Sequence changes at the modelled interface between a two-helix minibinder and a mycobacterial protein

The target is the invasion-associated protein from Mycobacteriaceae.

Target sequence: MIRRAGSQMGVPYSWGGGSLQGPSKGVDSGANTVGFDCSGLVRYAFAGVGVLIPRFSGDQYNAGRHVPPAEAKRGDLIFYGPGGGQHVTLYLGNGQMLEASGSAGKVTVSPVRKAGMTPFVTRIIEY

Starting design, a minibinder of 63 residues: MRRIIREAILKMEAELEEILKEAVRELKSSKDVDSKEIEEIYKILSRKIDQIMLKLLRILLNE

Predicted starting complex, target first:
């Protein structure tokens, strides 16, 4: 799962971008860009292990068990904005996350940001 | 069998998503639909695809 998503480092950000099979053209502002948006990247990652999660970050926030951020494990999803509706990332452990970042314009690894984070992370796969 | 069924369902979702995005891109080229309306249409339809695919996985694979 994580290795599959990590292979996409440097792929452009594209609103509505990302399929279960790889980067793809988005819609609207992303219509001419092959890439991922934030929720498309993590959805692609989980498809690699045969798990289907919702397309949009706010729905992904509620698609698993809510876990306190202090208990976050590698593979948990980190969300930002009310109801998780603004952004989602994949926690890598050790304070790092994989994200398709609109501000960075690409898939990248970032230190976990606390500002705007939802009260919980979401655990899709229990291990 | 479960793996083959799951792979078929995921492939079907990917095909439906691309059909949806192509239709949304054609609506975007229309001067009668703004970006806010495009986003809403995309979210509504994509959420319906989500619901259908999750229901199919539940029915066919007891998930």
């Amino acid at each position: 799962m994580i290795r599959r998503a990590g292979s996409q480092m440097g792929v452009p950000y594209s609103w509505g971008g990302g399929s279960l099979q790889g980067p793809s053209k988005g819609v609207d502002s992303g219509a001419n860009t092959v890439g991922f948006d934030c929720s498309g990247l993590v959805r692609y990652a989980f498809a690699g292990v045969g798990v289907l999660i919702p397309r949009f970050s706010g729905d992904q926030y509620n698609a698993g068990r809510h876990v306190p951020p202090a208990e976050a494990k590698r593979g948990d999803l980190i969300f930002y904005g009310p109801g998780g509706g603004q952004h989602v990332t994949l926690y890598l452990g050790n304070g790092q996350m994989l994200e398709a970042s609109g501000s960075a314009g690409k898939v990248t690894v970032s230190p976990v940001r606390k500002a705007g984070m939802t009260p919980f992370v979401t655990r899709i796969i229990e291990y | 069998m479960r793996r083959i069924i799951r792979e078929a369902i995921l492939k079907m979702e990917a095909e439906l998503e691309e059909i949806l995005k192509e239709a949304v891109r054609e609506l975007k080229s229309s001067k009668d639909v703004d970006s806010k309306e495009i986003e809403e249409i995309y979210k509504i339809l994509s959420r319906k695809i989500d619901q259908i695919m999750l229901k199919l996985l539940r029915i066919l694979l007891n998930e």

The structures and every effect on binding described here are computed, the plausible guesses of a structure prediction model, and none has been measured.

The S46E/L54W variant changes two positions in helix 2 of the binder, and it is a poorer predicted binder than the starting design, which stays the running best. In the starting design, the binder's S46 lies against the target's F56, while L54 only grazes the target's L52. The model does not place the variant's interface with confidence, so its new contacts cannot be read. One plausible inference is that a charged glutamate suits the aromatic face of F56 less well than a small serine, but the two mutations are not separated.

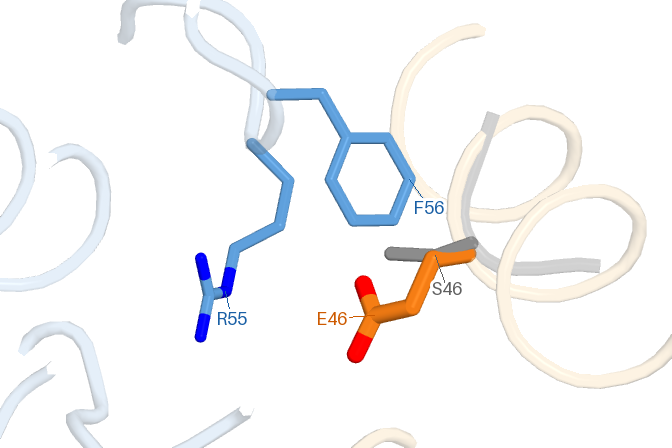
S46E, shown with the target's R55 and F56; the old side chain is gray, the new one orange and the target's residues blue. Throughout, dashed lines are the polar contacts of just the one model drawn; only those that persist from model to model count as bonds in the text.

The R6T/M53I variant pairs a mutation in helix 1 with one in helix 2. It scores far below the starting design, which is kept. Before the change, the binder's R6 packs against the target's G50 and its side chain hydrogen-bonds to that residue's backbone, while M53 packs on the target's L52. No reliable placement is available for the variant. Threonine is much shorter than arginine, so losing the reach to G50 may contribute, though M53I could also be responsible.

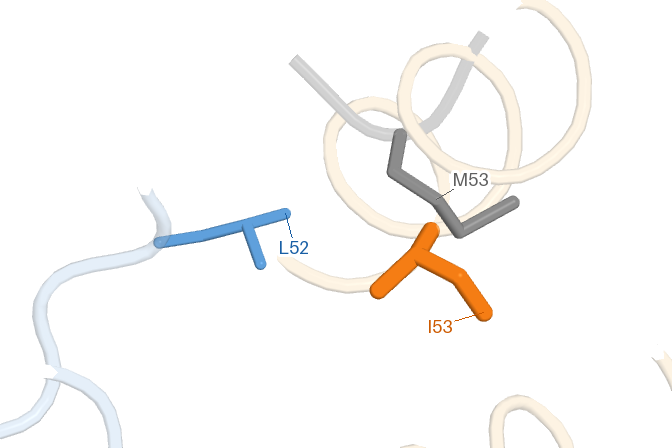
M53I, shown with the target's L52.

The K11L variant makes one change in helix 1, and the modelled interface improves. L11 joins the running best and is carried forward. Its contacts offer little explanation: lysine and leucine alike make only slight contact with the target's Q21, and the one difference elsewhere is that the binder's R25 no longer packs on the target's K25. The benefit is predicted, but its cause is not visible at the interface.

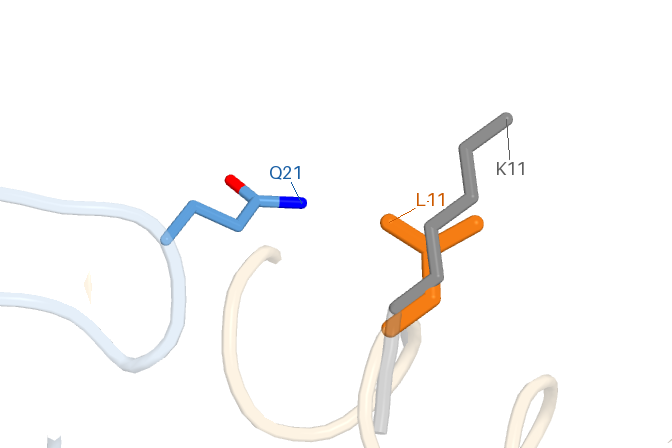
K11L, shown with the target's Q21.

The E39M variant replaces an acid in helix 2 with a nonpolar side chain, and it is predicted to be neutral, so E39 stays in the running best. Glutamate packs on the target's W15; methionine does too, and also reaches the target's D28. Against that gain, the binder's S35 loses its hydrogen bond to D28, and Y42 loses both its hydrogen bond to the target's R55 and its packing on G16. These gains and losses may roughly cancel.

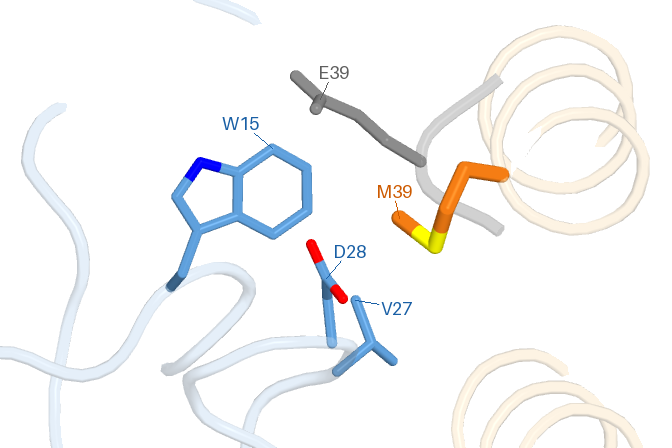
E39M, shown with the target's W15, V27 and D28.

The E17Q/R25G variant alters two helix 1 positions and is far inferior by the score; neither mutation is kept. In the running best, E17 forms a salt bridge with the target's R55, while R25 packs on the target's A31 and hydrogen-bonds through its side chain to the backbone of G26. The variant has no trustworthy modelled interface. Glutamine is uncharged and glycine has no side chain, so both sets of interactions are probably weakened, but the trial cannot say which loss matters more.

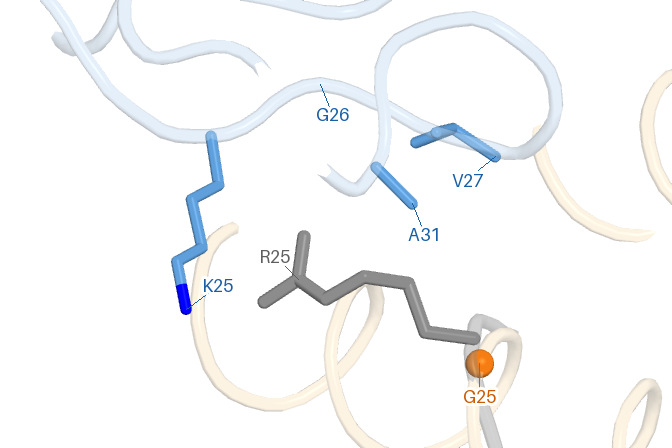
R25G, shown with the target's K25, G26, V27 and A31.

The S35K/K43M variant changes two positions in helix 2 and is predicted to be strongly deleterious, leaving the running best as it was. S35 starts with a hydrogen bond to the target's D28, and K43 packs on the target's W15 and F56. The model is not confident of where the variant sits. Charge alone does not account for the result, since lysine at position 35 would be opposite in sign to D28, and the joint test leaves the blame open.

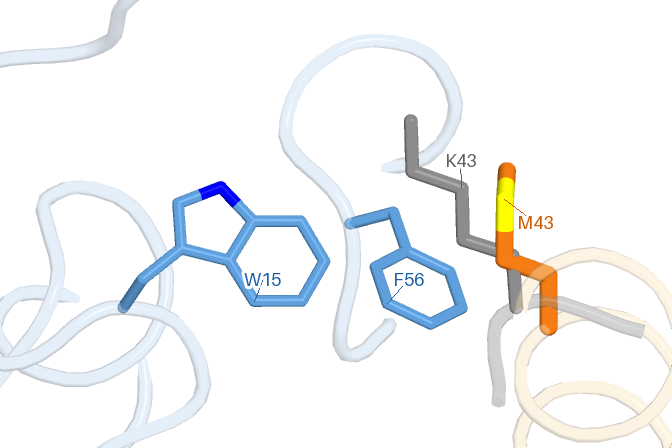
K43M, shown with the target's W15 and F56.

The E39R/K43M variant also works in helix 2. Here the modelled interface improves, and both mutations enter the running best. Where E39 only packs on the target's W15, R39 keeps that contact, packs on the target's D28, forms a salt bridge with it and hydrogen-bonds to S29. M43 holds the same contacts with W15 and F56 that K43 had. A positive side chain facing the acidic D28 is a likely source of the gain, although M43 may contribute, since the two arrive together.

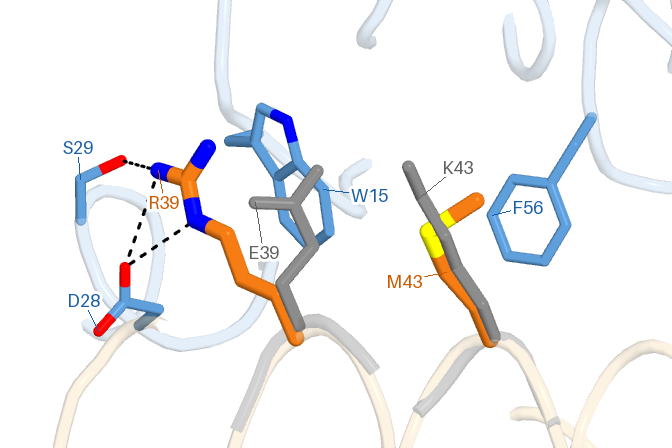
E39R and K43M, shown with the target's W15, D28, S29 and F56.

The A14G/R39E variant joins a helix 1 mutation to a return to glutamate at position 39. It is a far poorer predicted binder, so A14 and R39 remain. E39 still packs on the target's W15, but it now puts a negative charge close to the target's D28 and loses the hydrogen bond to S29. G14 scarcely meets the target's L20, on which A14 packs. Repulsion between like charges probably hurts, with an unknown share owed to the glycine.

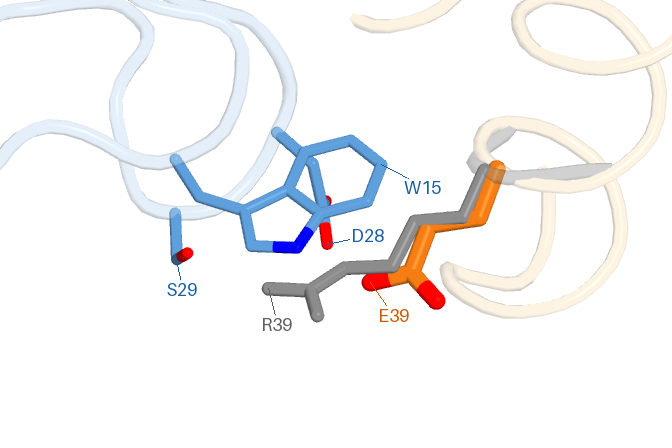
R39E, shown with the target's W15, D28 and S29.

The S35A/R39K variant, again in helix 2, scores far below the running best, which does not change. K39 retains its packing on the target's W15 and D28, and even the salt bridge with D28, but not the hydrogen bond to S29. A35 cannot replace the hydrogen bond that S35 makes to D28, because alanine's side chain has no polar group. The lost polar contacts may explain the drop; how much belongs to each position is unresolved.

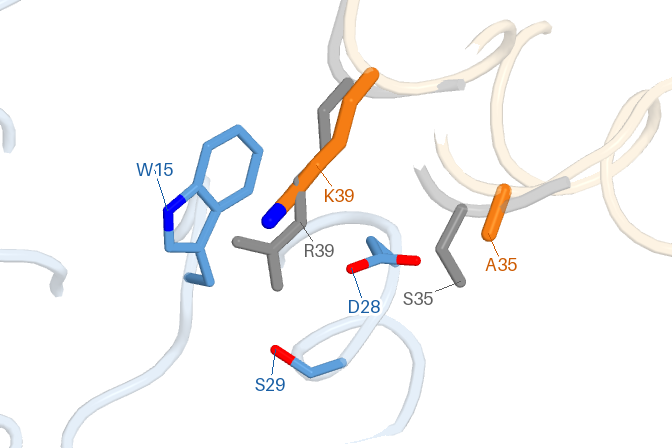
R39K and S35A, shown with the target's W15, D28 and S29.

The L10I variant makes a single substitution in helix 1, and it is inferior by the score, so leucine is retained. L10 packs on the target's L20, G50 and L52; I10 keeps the first two and gives up L52. The binder's L54 also loses its contact with L52. Isoleucine is just as nonpolar as leucine but differently branched, so the likely problem is fit rather than polarity.

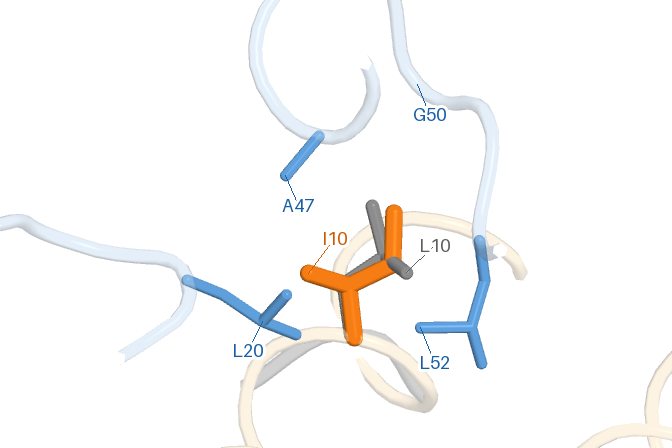
L10I, shown with the target's L20, A47, G50 and L52.

The R39N variant tests position 39 in helix 2 by itself, and the modelled interface deteriorates sharply. R39 stays in the running best. Asparagine hydrogen-bonds to the target's D28 and packs on it, yet the salt bridge to D28, the hydrogen bond to S29 and the packing on W15 all disappear. Asparagine is shorter than arginine and carries no charge, which plausibly accounts for much of the loss. With no second mutation present, the predicted penalty belongs to this substitution.

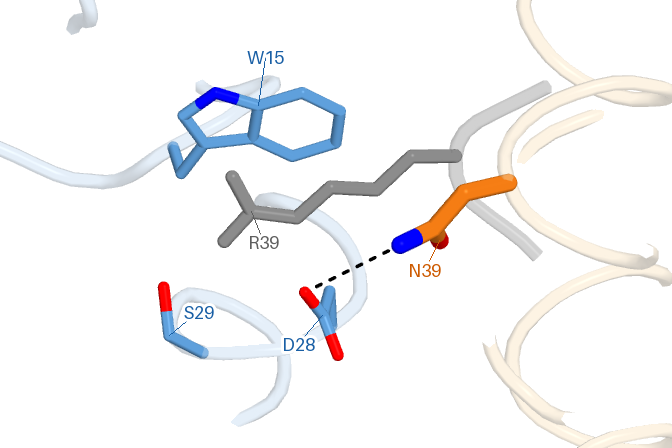
R39N, shown with the target's W15, D28 and S29.

The M43Y/R47T variant changes two neighbors along helix 2 and is a poorer predicted binder, so neither mutation is adopted. Y43 still packs on the target's F56 but leaves W15, which M43 also touches. R47 packs on F56 and forms a salt bridge with the target's D59; T47 does little more than brush either residue. Threonine has no charge to offer D59, a probable part of the cost, though the tyrosine may add to it.

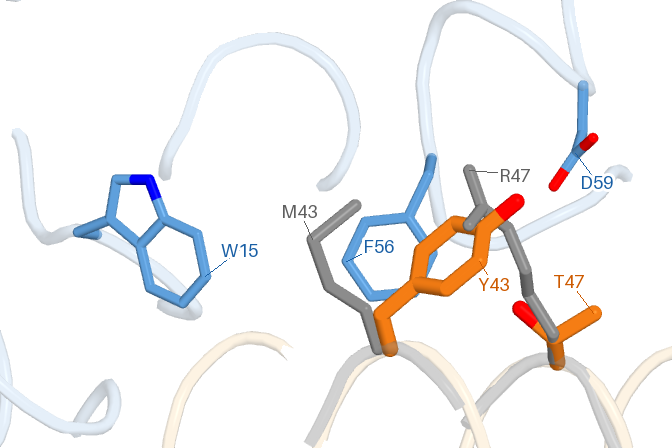
M43Y and R47T, shown with the target's W15, F56 and D59.

The Y42S/M43F variant replaces adjacent residues in helix 2 and is predicted to be highly deleterious; the running best is unchanged. Y42 is a broad contact, packing on the target's W15, G16, V27 and F56 and hydrogen-bonding to R55, while M43 packs on W15 and F56. The variant's own contacts cannot be read with confidence. Serine is far smaller than tyrosine and has no ring, so much of that packing is presumably lost, but the part played by F43 is unknown.

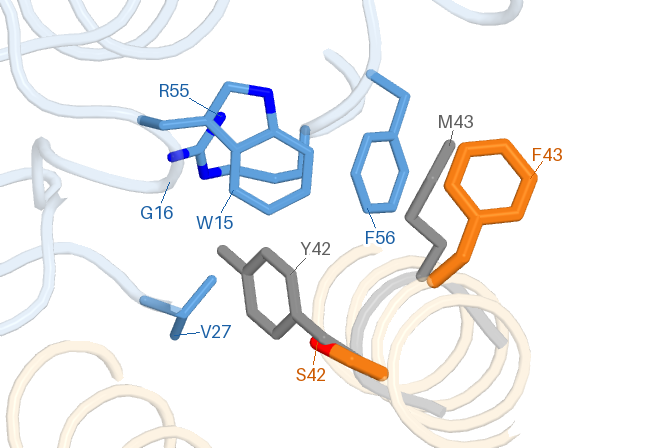
Y42S and M43F, shown with the target's W15, G16, V27, R55 and F56.

The Y42L variant changes position 42 alone, and it scores far below the running best, which keeps its tyrosine. L42 still packs on the target's W15, V27 and F56, but the contact with G16 and the hydrogen bond to R55 are gone. Leucine is nonpolar like much of the tyrosine ring, yet it lacks both the aromatic ring and the hydroxyl group. That combined loss is a reasonable explanation for the large predicted penalty.

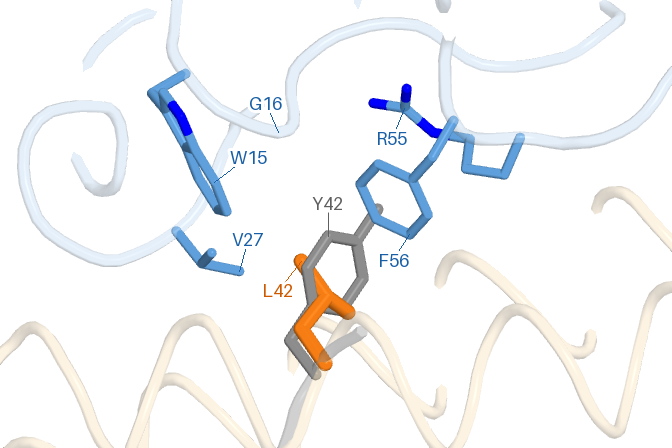
Y42L, shown with the target's W15, G16, V27, R55 and F56.

The E13D/E17M variant mutates two acids in helix 1 and is superior by the score, so D13 and M17 are both carried forward. D13 keeps the salt bridge with the target's R43 and the packing on L52, and also packs on L20. M17 gives up the salt bridge that E17 makes with the target's R55 and barely meets R43 or R55. The contacts therefore give mixed signals, and the source of the improvement cannot be assigned to either mutation.

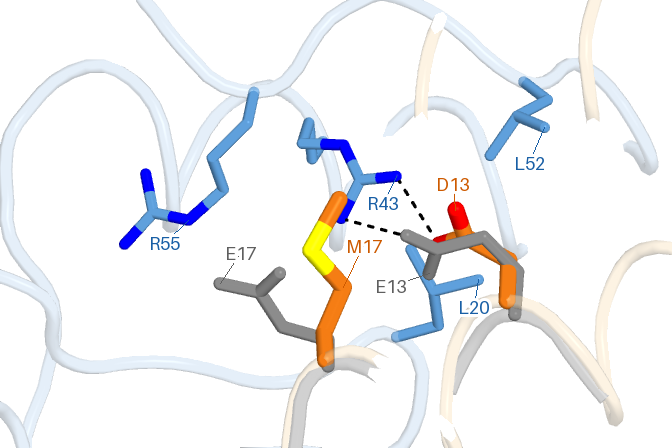
E13D and E17M, shown with the target's L20, R43, L52 and R55.

The R6I/L10I variant changes two helix 1 positions and is predicted to be strongly deleterious; R6 and L10 are retained. I10 preserves the packing of L10 on the target's L20, A47 and G50. I6 still packs on G50 but loses the hydrogen bond from the arginine side chain to that residue's backbone. A nonpolar isoleucine side chain cannot make such a bond, a likely factor here, though the trial does not isolate it.

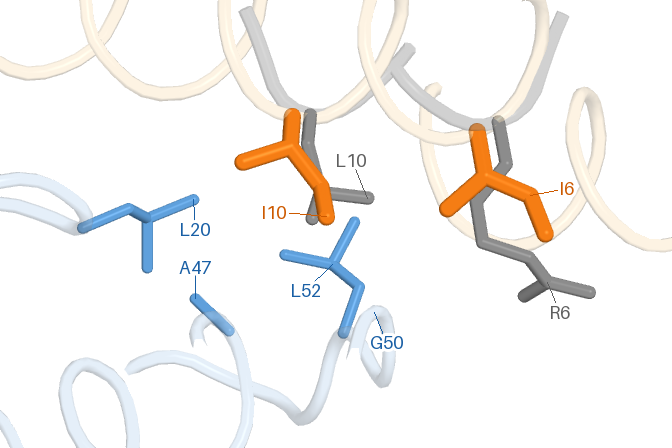
L10I and R6I, shown with the target's L20, A47, G50 and L52.

The overall best is thus the E13D/E17M variant, which also carries K11L, E39R and K43M. It is a far better predicted binder than the starting design, and its modelled interface is confident.

Final design: MRRIIREAILLMDAELMEILKEAVRELKSSKDVDSKEIREIYMILSRKIDQIMLKLLRILLNE

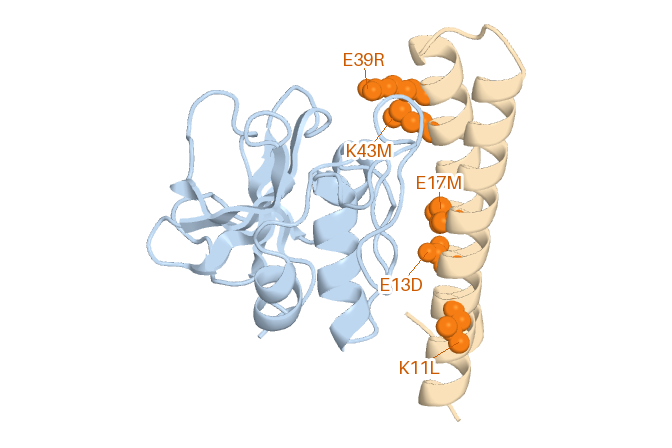
The whole final complex, with the target pale blue, the binder pale orange and the side chains that differ from the start as orange spheres.

What this target appears to want, as far as the predictions go, is a pair of helices that combine nonpolar packing with well-placed charge. The clearest lessons sit in helix 2. At position 39, facing the target's W15, D28 and S29, the predictions favor arginine: asparagine alone is far poorer, and lysine and glutamate also fare badly, though each was tested with a second mutation. At position 42 they favor tyrosine, whose ring and hydroxyl serve W15, G16, V27, F56 and R55; leucine alone is not an adequate substitute. Serine at position 35, near D28, looks worth keeping, but both of its replacements came with other changes. Methionine at position 43 is acceptable beside R39, with its own effect unproven.

In helix 1, the predictions favor leucine at position 10, against L20, A47 and G50, over isoleucine. They also favor leucine at position 11, for reasons the contacts do not show. Arginine at position 6, reaching the backbone of G50, seems valuable, since both variants lacking it fall far behind, each with a partner mutation. An acid at position 13 can pair with the target's R43. Position 17 can apparently do without its charge when methionine is paired with D13.

The predictions advise against placing negative charge near D28, trimming the large side chains that meet W15 and F56, and giving up several polar contacts at once. Positions 25 and 47, where arginines meet the target's G26 and D59, merit caution too, although neither was tested alone.